# Designing an antibody against a viral BRCT domain

The target was a BRCT domain-containing protein, possibly a single domain of it, from an unclassified Caudoviricetes virus.

Target sequence: MTDVLSTPHIFKGKYIAITGVFELYTRYELQRAIKQLGGRVATVIDKRISFLLAGDDPGRRLVEAQRFGIRIVREDELIHLLGLKGHVSEIKTPDRQDP

The site comprised a loop (V21–T26), the helix following it, a second helical patch (I79–G83) and the C-terminal tail. The binder was an antibody Fv.

Starting design: VH: EVQLVQSGGGLVKPGGSLRLSCAASGITFSDYQMSWVRQAPGKGLEWVSVIFEGDRTKYADSVKGRFTISRDNSKNTLYLQMNSLRAEDTAVYYCARLYSGPGIFGAFDYWGQGTLVTVSS VL: DIQMTQSPSSLSASVGDRVTITCRASQSISFILNWYQQKPGKAPKLLIYAASNLQSGVPSRFSGSGSETEFTLTISSLHPDDFATYYCQQYSRSQGVTFGQGTKVEIK

Predicted complex (target, then binder):
């Protein structure tokens, strides 16, 4: 338990881009989740990006990410990554939206 | 201080129509997914419909073709248009936010107060 | 369709009892299982999300466990405020939302 809880989430300190449409998540919810896990939301696809979260109809941003060798995370894998216990146990549903 | 305030219930005859409304304060609906859940008298919860980002929708089989979920983001209001109503549609109808984030997936964390719809001759 | 079956359908218990409610899914839903409490005349209240995480404001006597197809909600020591009906709920992209049929916890 303690070793898992002390390990930073794989998004911590990373630049993460989002493309396409997700069923379980709005864009707002994904951006908020990335920030809560210590990552940064990127608006441009370049070699600094560690992950592209790619939903349905991802478009040209998927091709761009593949050219940079960026890891592509589809929704089923994303659900697993966002569900890693030790890193998400202290995150609460929002009472209000963040700015 | 999120509040979901419902209106539009009532008594209607079989074959009739009714529109339920759910007005939100303390959240911006366009940031979230919203759903209707109903509960027949003395029975359990039954999911009815959900509206996702981009106005994509899903419906329970029991209501497909008769009910339409929609929203007006400028009014921060969710709607359920119910047509061709049947006695088995009699229930308290709740609107609720379907929330997802780190460690939470498709959970209903905020609920309206419920609106009774009675379908009876 | 994914079927969610709770057991028992009802139970009688006394203040201080340990209560365990089981929810079974007809196919694997990983950990995407939420629990709700509902009191008569009131909207449901989220208790547990993602099988085992307590929602803010929920007393620590509530706990959840399980994965894949079998999940439990446990109340370690029943309080008067805990007499209510409890529902499990899953979400899947293919099926949408399904609730269990509910478990009513009544005073003995």
């Amino acid at each position: 338990m303690t070793d898992v809880l002390s390990t930073p989430h794989i998004f911590k300190g990373k630049y993460i881009a989002i493309t396409g449409v997700f069923e379980l998540y709005t864009r707002y919810e994904l951006q908020r989740a990335i920030k809560q896990l210590g990552g940064r939301v990127a608006t441009v696809i370049d070699k600094r990006i560690s992950f592209l979260l790619a939903g349905d109809d991802p478009g040209r941003r998927l091709v761009e990410a593949q050219r940079f060798g960026i890891r592509i995370v589809r929704e089923d894998e994303l659900i697993h990554l966002l569900g890693l216990k030790g890193h998400v146990s202290e995150i609460k549903t929002p009472d209000r939206q963040d700015p | 201080e999120v509040q979901l305030v419902q209106s539009g219930g009532g008594l209607v005859k079989p074959g009739g129509s009714l529109r339920l409304s759910c007005a939100a304060s303390g959240i911006t609906f366009s940031d979230y997914q919203m759903s209707w859940v109903r509960q027949a008298p003395g029975k359990g919860l039954e999911w009815v419909s959900v509206i996702f980002e981009g106005d994509r929708t899903k419906y329970a089989d029991s209501v497909k073709g008769r009910f339409t979920i929609s929203r007006d983001n400028s009014k921060n209001t969710l709607y359920l248009q119910m047509n061709s109503l049947r006695a088995e549609d009699t229930a308290v109808y709740y609107c609720a936010r379907l929330y997802s984030g780190p460690g939470i997936f498709g959970a209903f964390d905020y609920w309206g107060q419920g609106t009774l719809v009675t379908v009876s001759s | 369709d994914i079927q969610m079956t709770q057991s028992p359908s009802s139970l009688s218990a006394s203040v201080g009892d340990r209560v365990t409610i089981t929810c079974r899914a007809s196919q694997s839903i990983s950990f995407i299982l939420n629990w709700y409490q509902q009191k008569p005349g009131k909207a449901p209240k989220l208790l547990i999300y993602a099988a085992s995480n307590l929602q803010s404001g929920v007393p620590s006597r509530f706990s959840g466990s399980g994965s894949e197809t079998e999940f439990t909600l446990t109340i370690s020591s029943l309080h008067p405020d805990d007499f209510a009906t409890y529902y499990c709920q899953q979400y899947s992209r293919s099926q949408g939302v399904t609730f269990g049929q509910g478990t009513k916890v009544e005073i003995k």

Heavy- and light-chain residues carry H: and L:, target residues have no prefix, and numbering is sequential along each chain. All structures and outcomes were computed, not measured. Each design was made from, and compared with, the best so far, called the incumbent.

## H:D31F/H:G103F/L:Y49M

H:D31 in CDR-H1 touched Y28 and hydrogen-bonded through its backbone to T26. H:G103 in CDR-H3 bonded backbone to backbone with L82, and framework L:Y49 bonded to the I91 backbone.

For these swaps, the predicted binding verdict was strongly unfavorable. No reliable pose emerged. Glycine permits a close backbone approach that phenylalanine might obstruct, although any of the swaps could have been responsible.

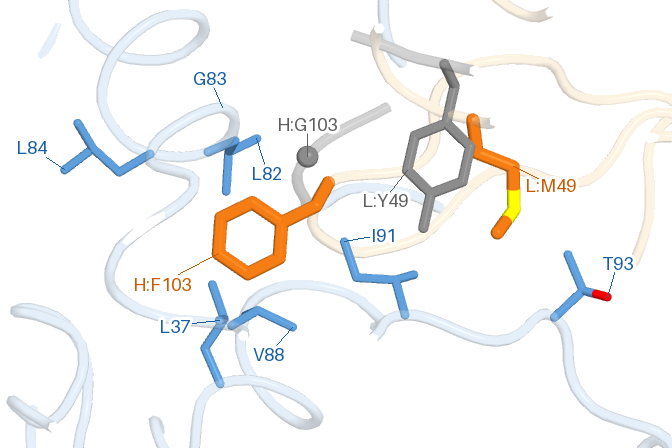
H:G103F and L:Y49M near L82, G83 and I91, with old side chains gray, new ones orange and target residues blue. The close-ups each come from a single predicted structure, whose polar contacts are dashed; only those that persist from model to model count as bonds in the text.

## H:E53D/L:S92V/L:Q95P

H:E53 in CDR-H2 lay against T26 and bonded to the R27 backbone. The CDR-L3 residues L:S92 and L:Q95 had no lasting target contact.

Relative to the incumbent, predicted affinity was raised, and all three swaps were carried forward. The shorter H:D53 kept the same contacts, L:V92 grazed L24, and L:P95 made none. H:Q33 exchanged its bond to the E23 backbone for one to E29. Proline may have stiffened its loop, but no swap was tested alone.

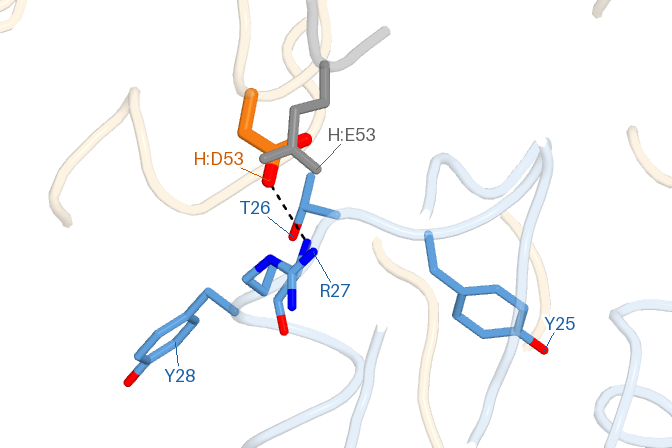
H:E53D beside T26 and R27.

## H:Y32F/H:L98I/H:P102A

H:Y32 touched Y28 and E29. In CDR-H3, H:L98 brushed E29, while H:P102 rested on A33, Q36 and L37.

When these swaps were modeled, the complex was essentially unaffected, and the incumbent stayed. H:F32 kept Y28 but lost E29, H:I98 still brushed E29, and H:A102 lost only Q36. These conservative changes apparently preserved enough of the fit against the helix.

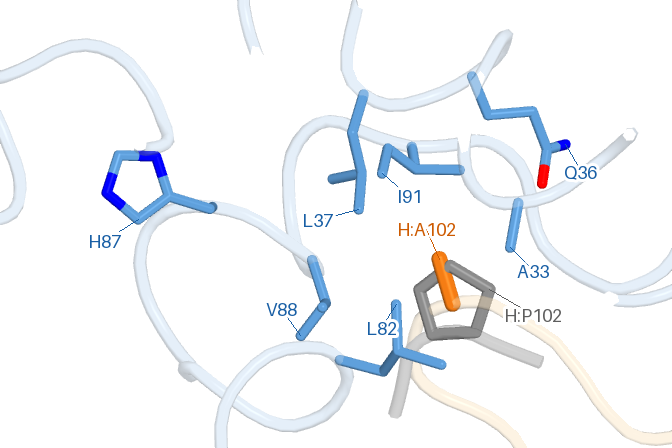
H:P102A beside A33, Q36 and L37.

## H:R56Y/H:L98D/L:F31M

H:R56 in CDR-H2 touched V21 and bonded to the F22 backbone. H:L98 brushed E29, and L:F31 in CDR-L1 covered G83.

The predicted binding verdict was strongly unfavorable. The model could not place the antibody with confidence. Aspartate near E29 might have been repelled, and tyrosine might have missed arginine's backbone bond.

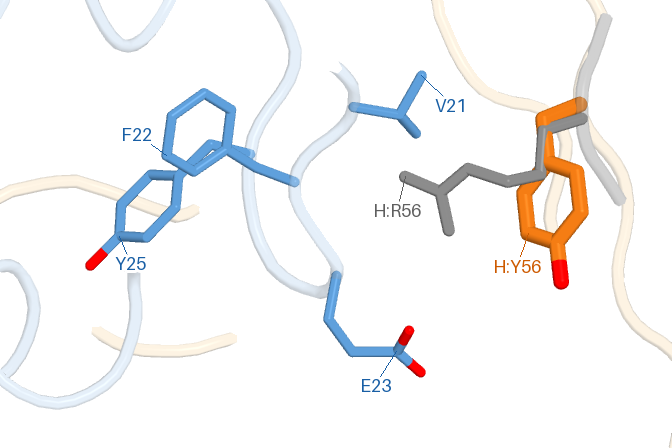
H:R56Y, laid onto the incumbent's pose, near V21, F22 and E23.

## H:D53G/H:S100R/H:F105Y

H:D53 engaged T26 and the R27 backbone. In CDR-H3, H:S100 touched Y25 and bonded to the L24 backbone and to E29, while H:F105 lay against I79, L82 and G83.

Predicted affinity was sharply lowered. No dependable pose remained. Arginine may have crowded the serine's position, tyrosine brought a hydroxyl to a nonpolar patch, and glycine removed a bonding side chain.

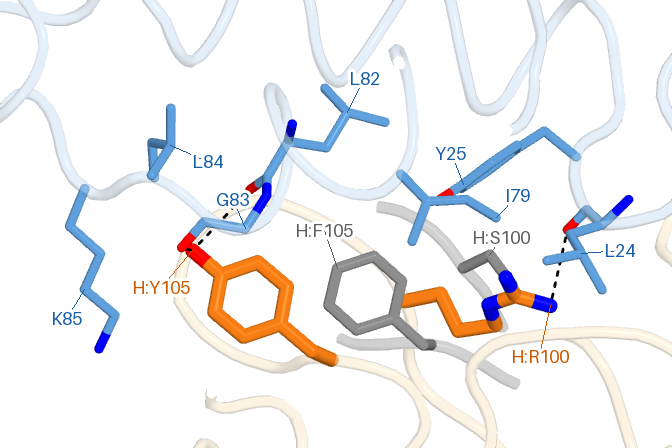
H:F105Y and H:S100R near L24, Y25, I79 and L82.

## H:D53N/H:L98F/H:Y99M

H:D53 met T26 and R27, H:L98 brushed E29, and its neighbor H:Y99 pressed against E29.

When this design was modeled, the complex was greatly destabilized. Its geometry was too uncertain for contacts to explain why. Moving an aromatic ring from H:99 to H:98 might have reshaped CDR-H3.

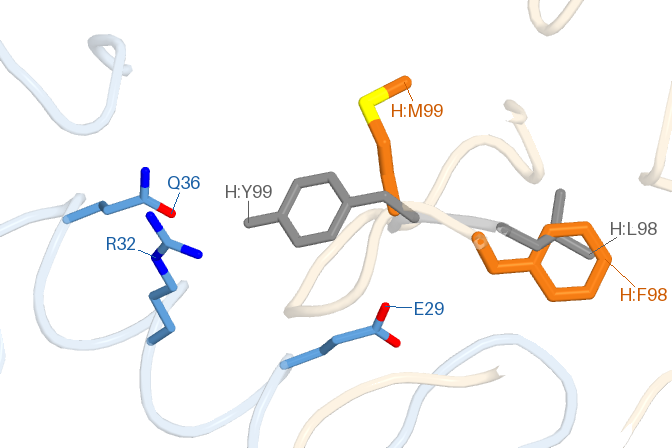
H:Y99M and H:L98F, laid onto the incumbent's pose, near E29, R32 and Q36.

## H:F52K/L:S30K/L:I32F

H:F52 in CDR-H2 lay against E23. In CDR-L1, L:S30 had no stable contact and L:I32 only grazed I79.

The predicted binding verdict was favorable, and this design became the incumbent. H:K52 formed a salt bridge with E23 and bonded to its backbone, L:F32 settled against I79, and L:K30 made no lasting contact. H:Y32 also reached D98. Pairing an acid with lysine and a nonpolar residue with a ring plausibly both helped.

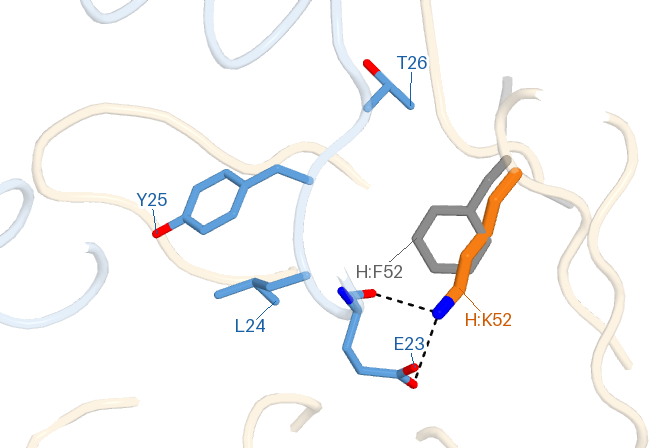
H:F52K beside E23 and L24.

## H:F29L/L:F31Y/L:F32Y

H:F29 in CDR-H1 had no consistent target contact. L:F31 covered G83, and L:F32 lay against I79.

Predicted affinity was raised, and these swaps were kept. H:L29 remained out of contact, L:Y31 only grazed G83, and L:Y32 retained I79. H:T28 gained a hydrogen bond to Q97, while H:Y32 lost D98 and H:F105 lost L82. These mixed changes did not clearly explain the gain.

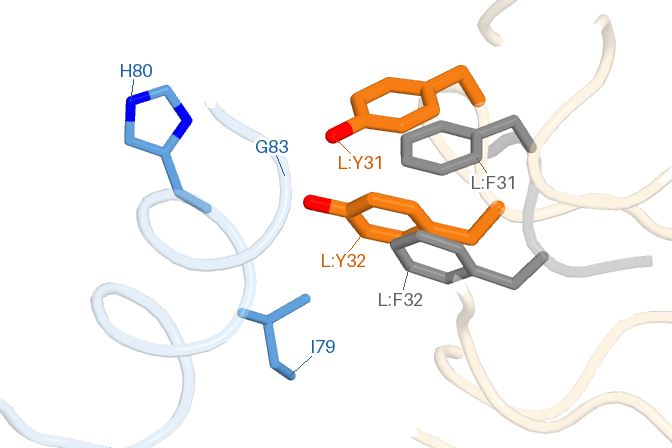
L:F32Y and L:F31Y near I79, H80 and G83.

## H:Y32R/H:S100L/H:D109N

H:Y32 touched Y28 and E29. H:S100 nestled against L24 and Y25, bonding to the L24 backbone and to E29. H:D109 in CDR-H3 bonded to T93.

When this design was modeled, the complex was destabilized, and the incumbent stood. The pose shifted. H:R32 bonded to Y28 and paired with D98, H:L100 kept its neighbors but lost its hydrogen bonds, and H:N109 moved to I91. The H:K52–E23 salt bridge disappeared. The new bonds apparently did not compensate for those lost.

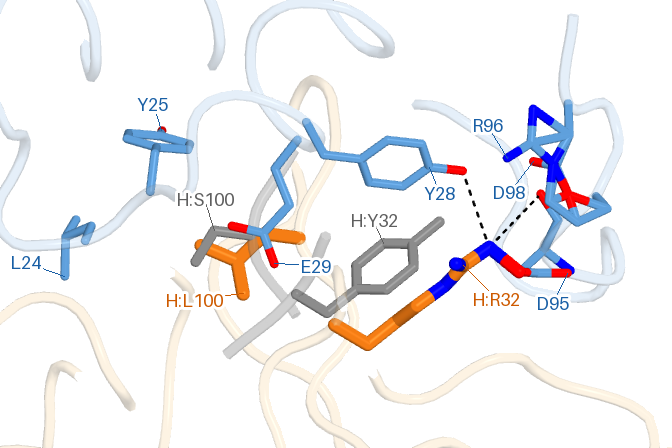
H:Y32R and H:S100L near L24, Y25, Y28 and D98.

## H:I27N/H:D31L/H:Q33R

All three positions lay in CDR-H1. H:I27 brushed Q97, H:D31 engaged T26 and Y28, and H:Q33 bonded to E29 and the L24 backbone.

The predicted binding verdict was unfavorable, so the swaps were dropped. H:N27 and H:L31 kept the old contacts. H:R33 bonded to the E23 and L24 backbones but lost E29, and H:K52 lost its E23 backbone bond. The long arginine may have competed with that lysine.

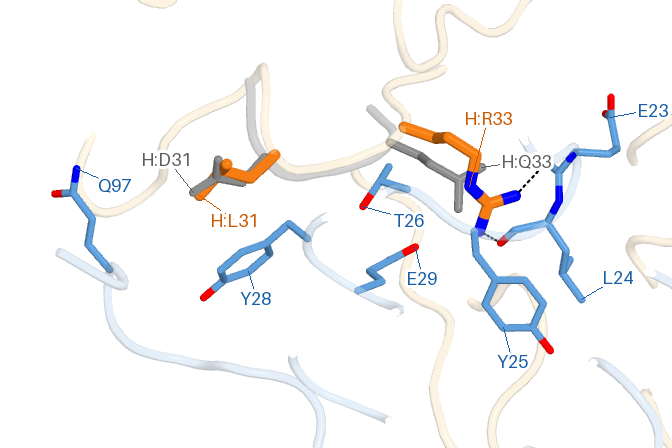
H:Q33R and H:D31L near E23, L24, T26 and Y28.

## H:R97L/L:Y49S/L:V92K

H:R97 in CDR-H3 touched P94 and bonded to its backbone. L:Y49 brushed I91 and K92, and L:V92 by now rested against L24.

Predicted affinity was lowered, leaving the incumbent in place. H:L97 merely grazed R96, and neither L:S49 nor L:K92 held a contact. Leucine's side chain cannot hydrogen-bond, and lysine is a poor partner for nonpolar L24. A new H:D109–R96 salt bridge seemingly did not offset these losses.

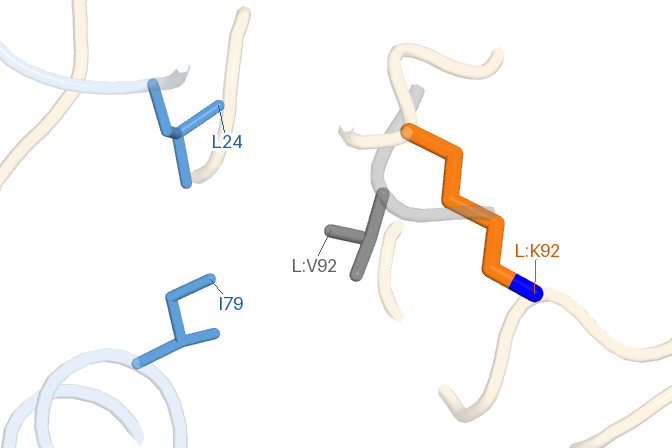
L:V92K near L24 and I79.

## H:K52E/H:I104L/L:Y32V

H:K52 paired with E23, H:I104 in CDR-H3 touched T93, and L:Y32 lay against I79.

When these swaps were modeled, the complex was greatly destabilized, and they were discarded. H:E52 hardly reached E23, while H:L104 and L:V32 lost their partners. Replacing a salt bridge with like charges was a likely cause, and valine was probably too short to reach I79.

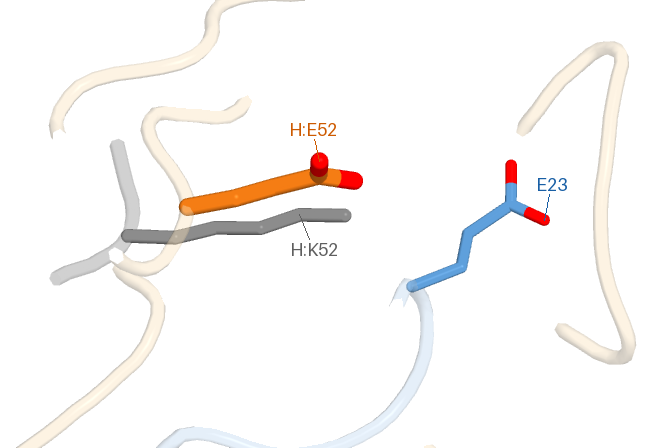
H:K52E beside E23.

## H:S100G/H:P102V/L:N53S

H:S100 engaged L24, Y25 and E29, H:P102 rested on A33, Q36 and L37, and L:N53 in CDR-L2 brushed K85.

The predicted binding verdict was strongly unfavorable. No trustworthy pose was found. Glycine removed the serine hydroxyl and, together with the loss of proline, may have loosened CDR-H3. Proline itself had seemed dispensable when alanine replaced it.

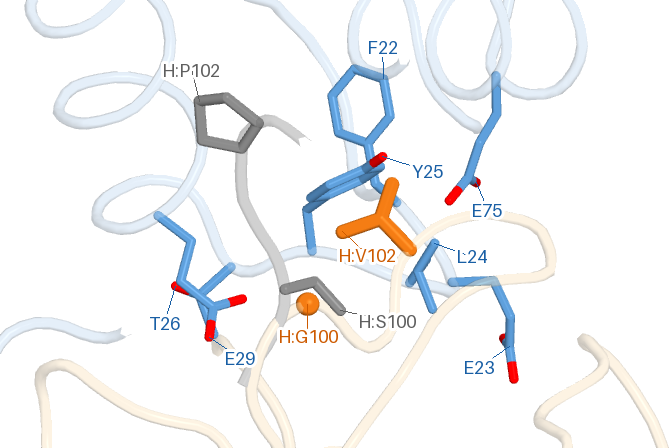
H:P102V and H:S100G, laid onto the incumbent's pose, near L24, Y25 and E29.

## H:D31L/H:D53A/H:S100M

H:D31 engaged T26 and Y28, H:D53 touched T26 and bonded to the R27 backbone, and H:S100 bonded to the L24 backbone and E29.

Predicted affinity was sharply lowered, and the incumbent remained. H:L31 touched Y28 and D98, H:A53 touched T26, and H:M100 touched L24, Y25 and E29, but all lost their hydrogen bonds. The pose shifted much as with H:S100L, suggesting that bulk at this position displaced CDR-H3.

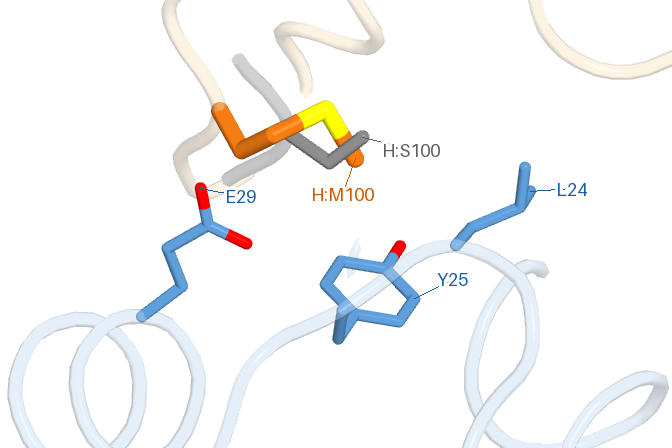
H:S100M beside L24, Y25 and E29.

## H:R56Y/H:Y99D/L:Y31F

H:R56 engaged V21 and the F22 backbone, H:Y99 spanned E29, T93 and P94, and L:Y31 grazed G83.

When this design was modeled, the complex was greatly destabilized. The pose shifted, H:Y56 moved to E23, and L:F31 covered G83. H:D99 paired with R32 but sat near the like-charged E29, while H:R97 approached the positive R32. Repulsion and the loss of the bridging ring probably outweighed the new salt bridge.

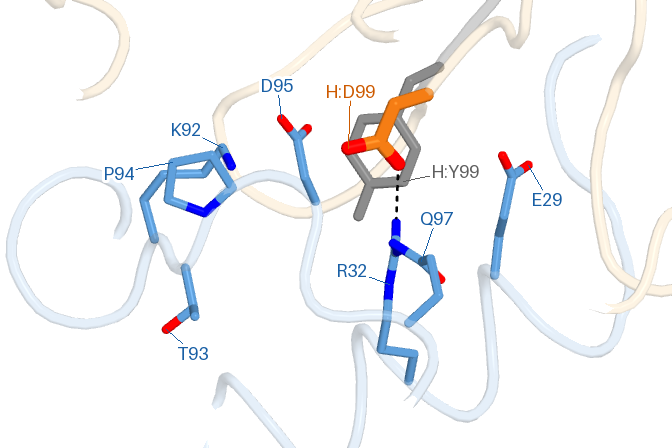
H:Y99D near E29, R32, T93 and P94.

## What this target wants from a binder

The best design combined H:F29L/H:F52K/H:E53D with L:S30K/L:F31Y/L:I32Y/L:S92V/L:Q95P. It was predicted to bind far better than the start, with a confidently modeled interface.

Final design: VH: EVQLVQSGGGLVKPGGSLRLSCAASGITLSDYQMSWVRQAPGKGLEWVSVIKDGDRTKYADSVKGRFTISRDNSKNTLYLQMNSLRAEDTAVYYCARLYSGPGIFGAFDYWGQGTLVTVSS VL: DIQMTQSPSSLSASVGDRVTITCRASQSIKYYLNWYQQKPGKAPKLLIYAASNLQSGVPSRFSGSGSETEFTLTISSLHPDDFATYYCQQYVRSPGVTFGQGTKVEIK

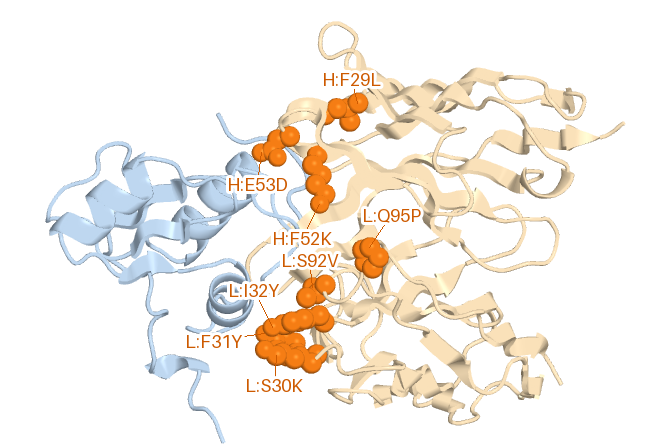
The final complex, with the target pale blue, the binder pale orange and side chains that differ from the start as orange spheres.

Because swaps came in groups, the preferences at single positions remain inferences. The predictions favored positive charge facing E23, supplied by H:K52 and H:K58. They also favored hydrogen bonds to the target's exposed backbone, from H:Q33, H:D53, H:R56 and H:S100 along F22–R27 and from H:R97 at P94. Every design that replaced the small, polar H:S100 fared worse.

Nonpolar L24 and I79 were best matched by H:F105, L:V92 and an aromatic ring at L:32. The favored CDR-H3 kept H:Y99 between helix and tail, a compact residue at H:102, glycine at H:103 beside L82, and H:D109 bonded to T93.

The predictions argued against acids next to E23 or E29, bulk at H:100 or H:103, and giving up established hydrogen bonds for nonpolar contact or an outlying salt bridge.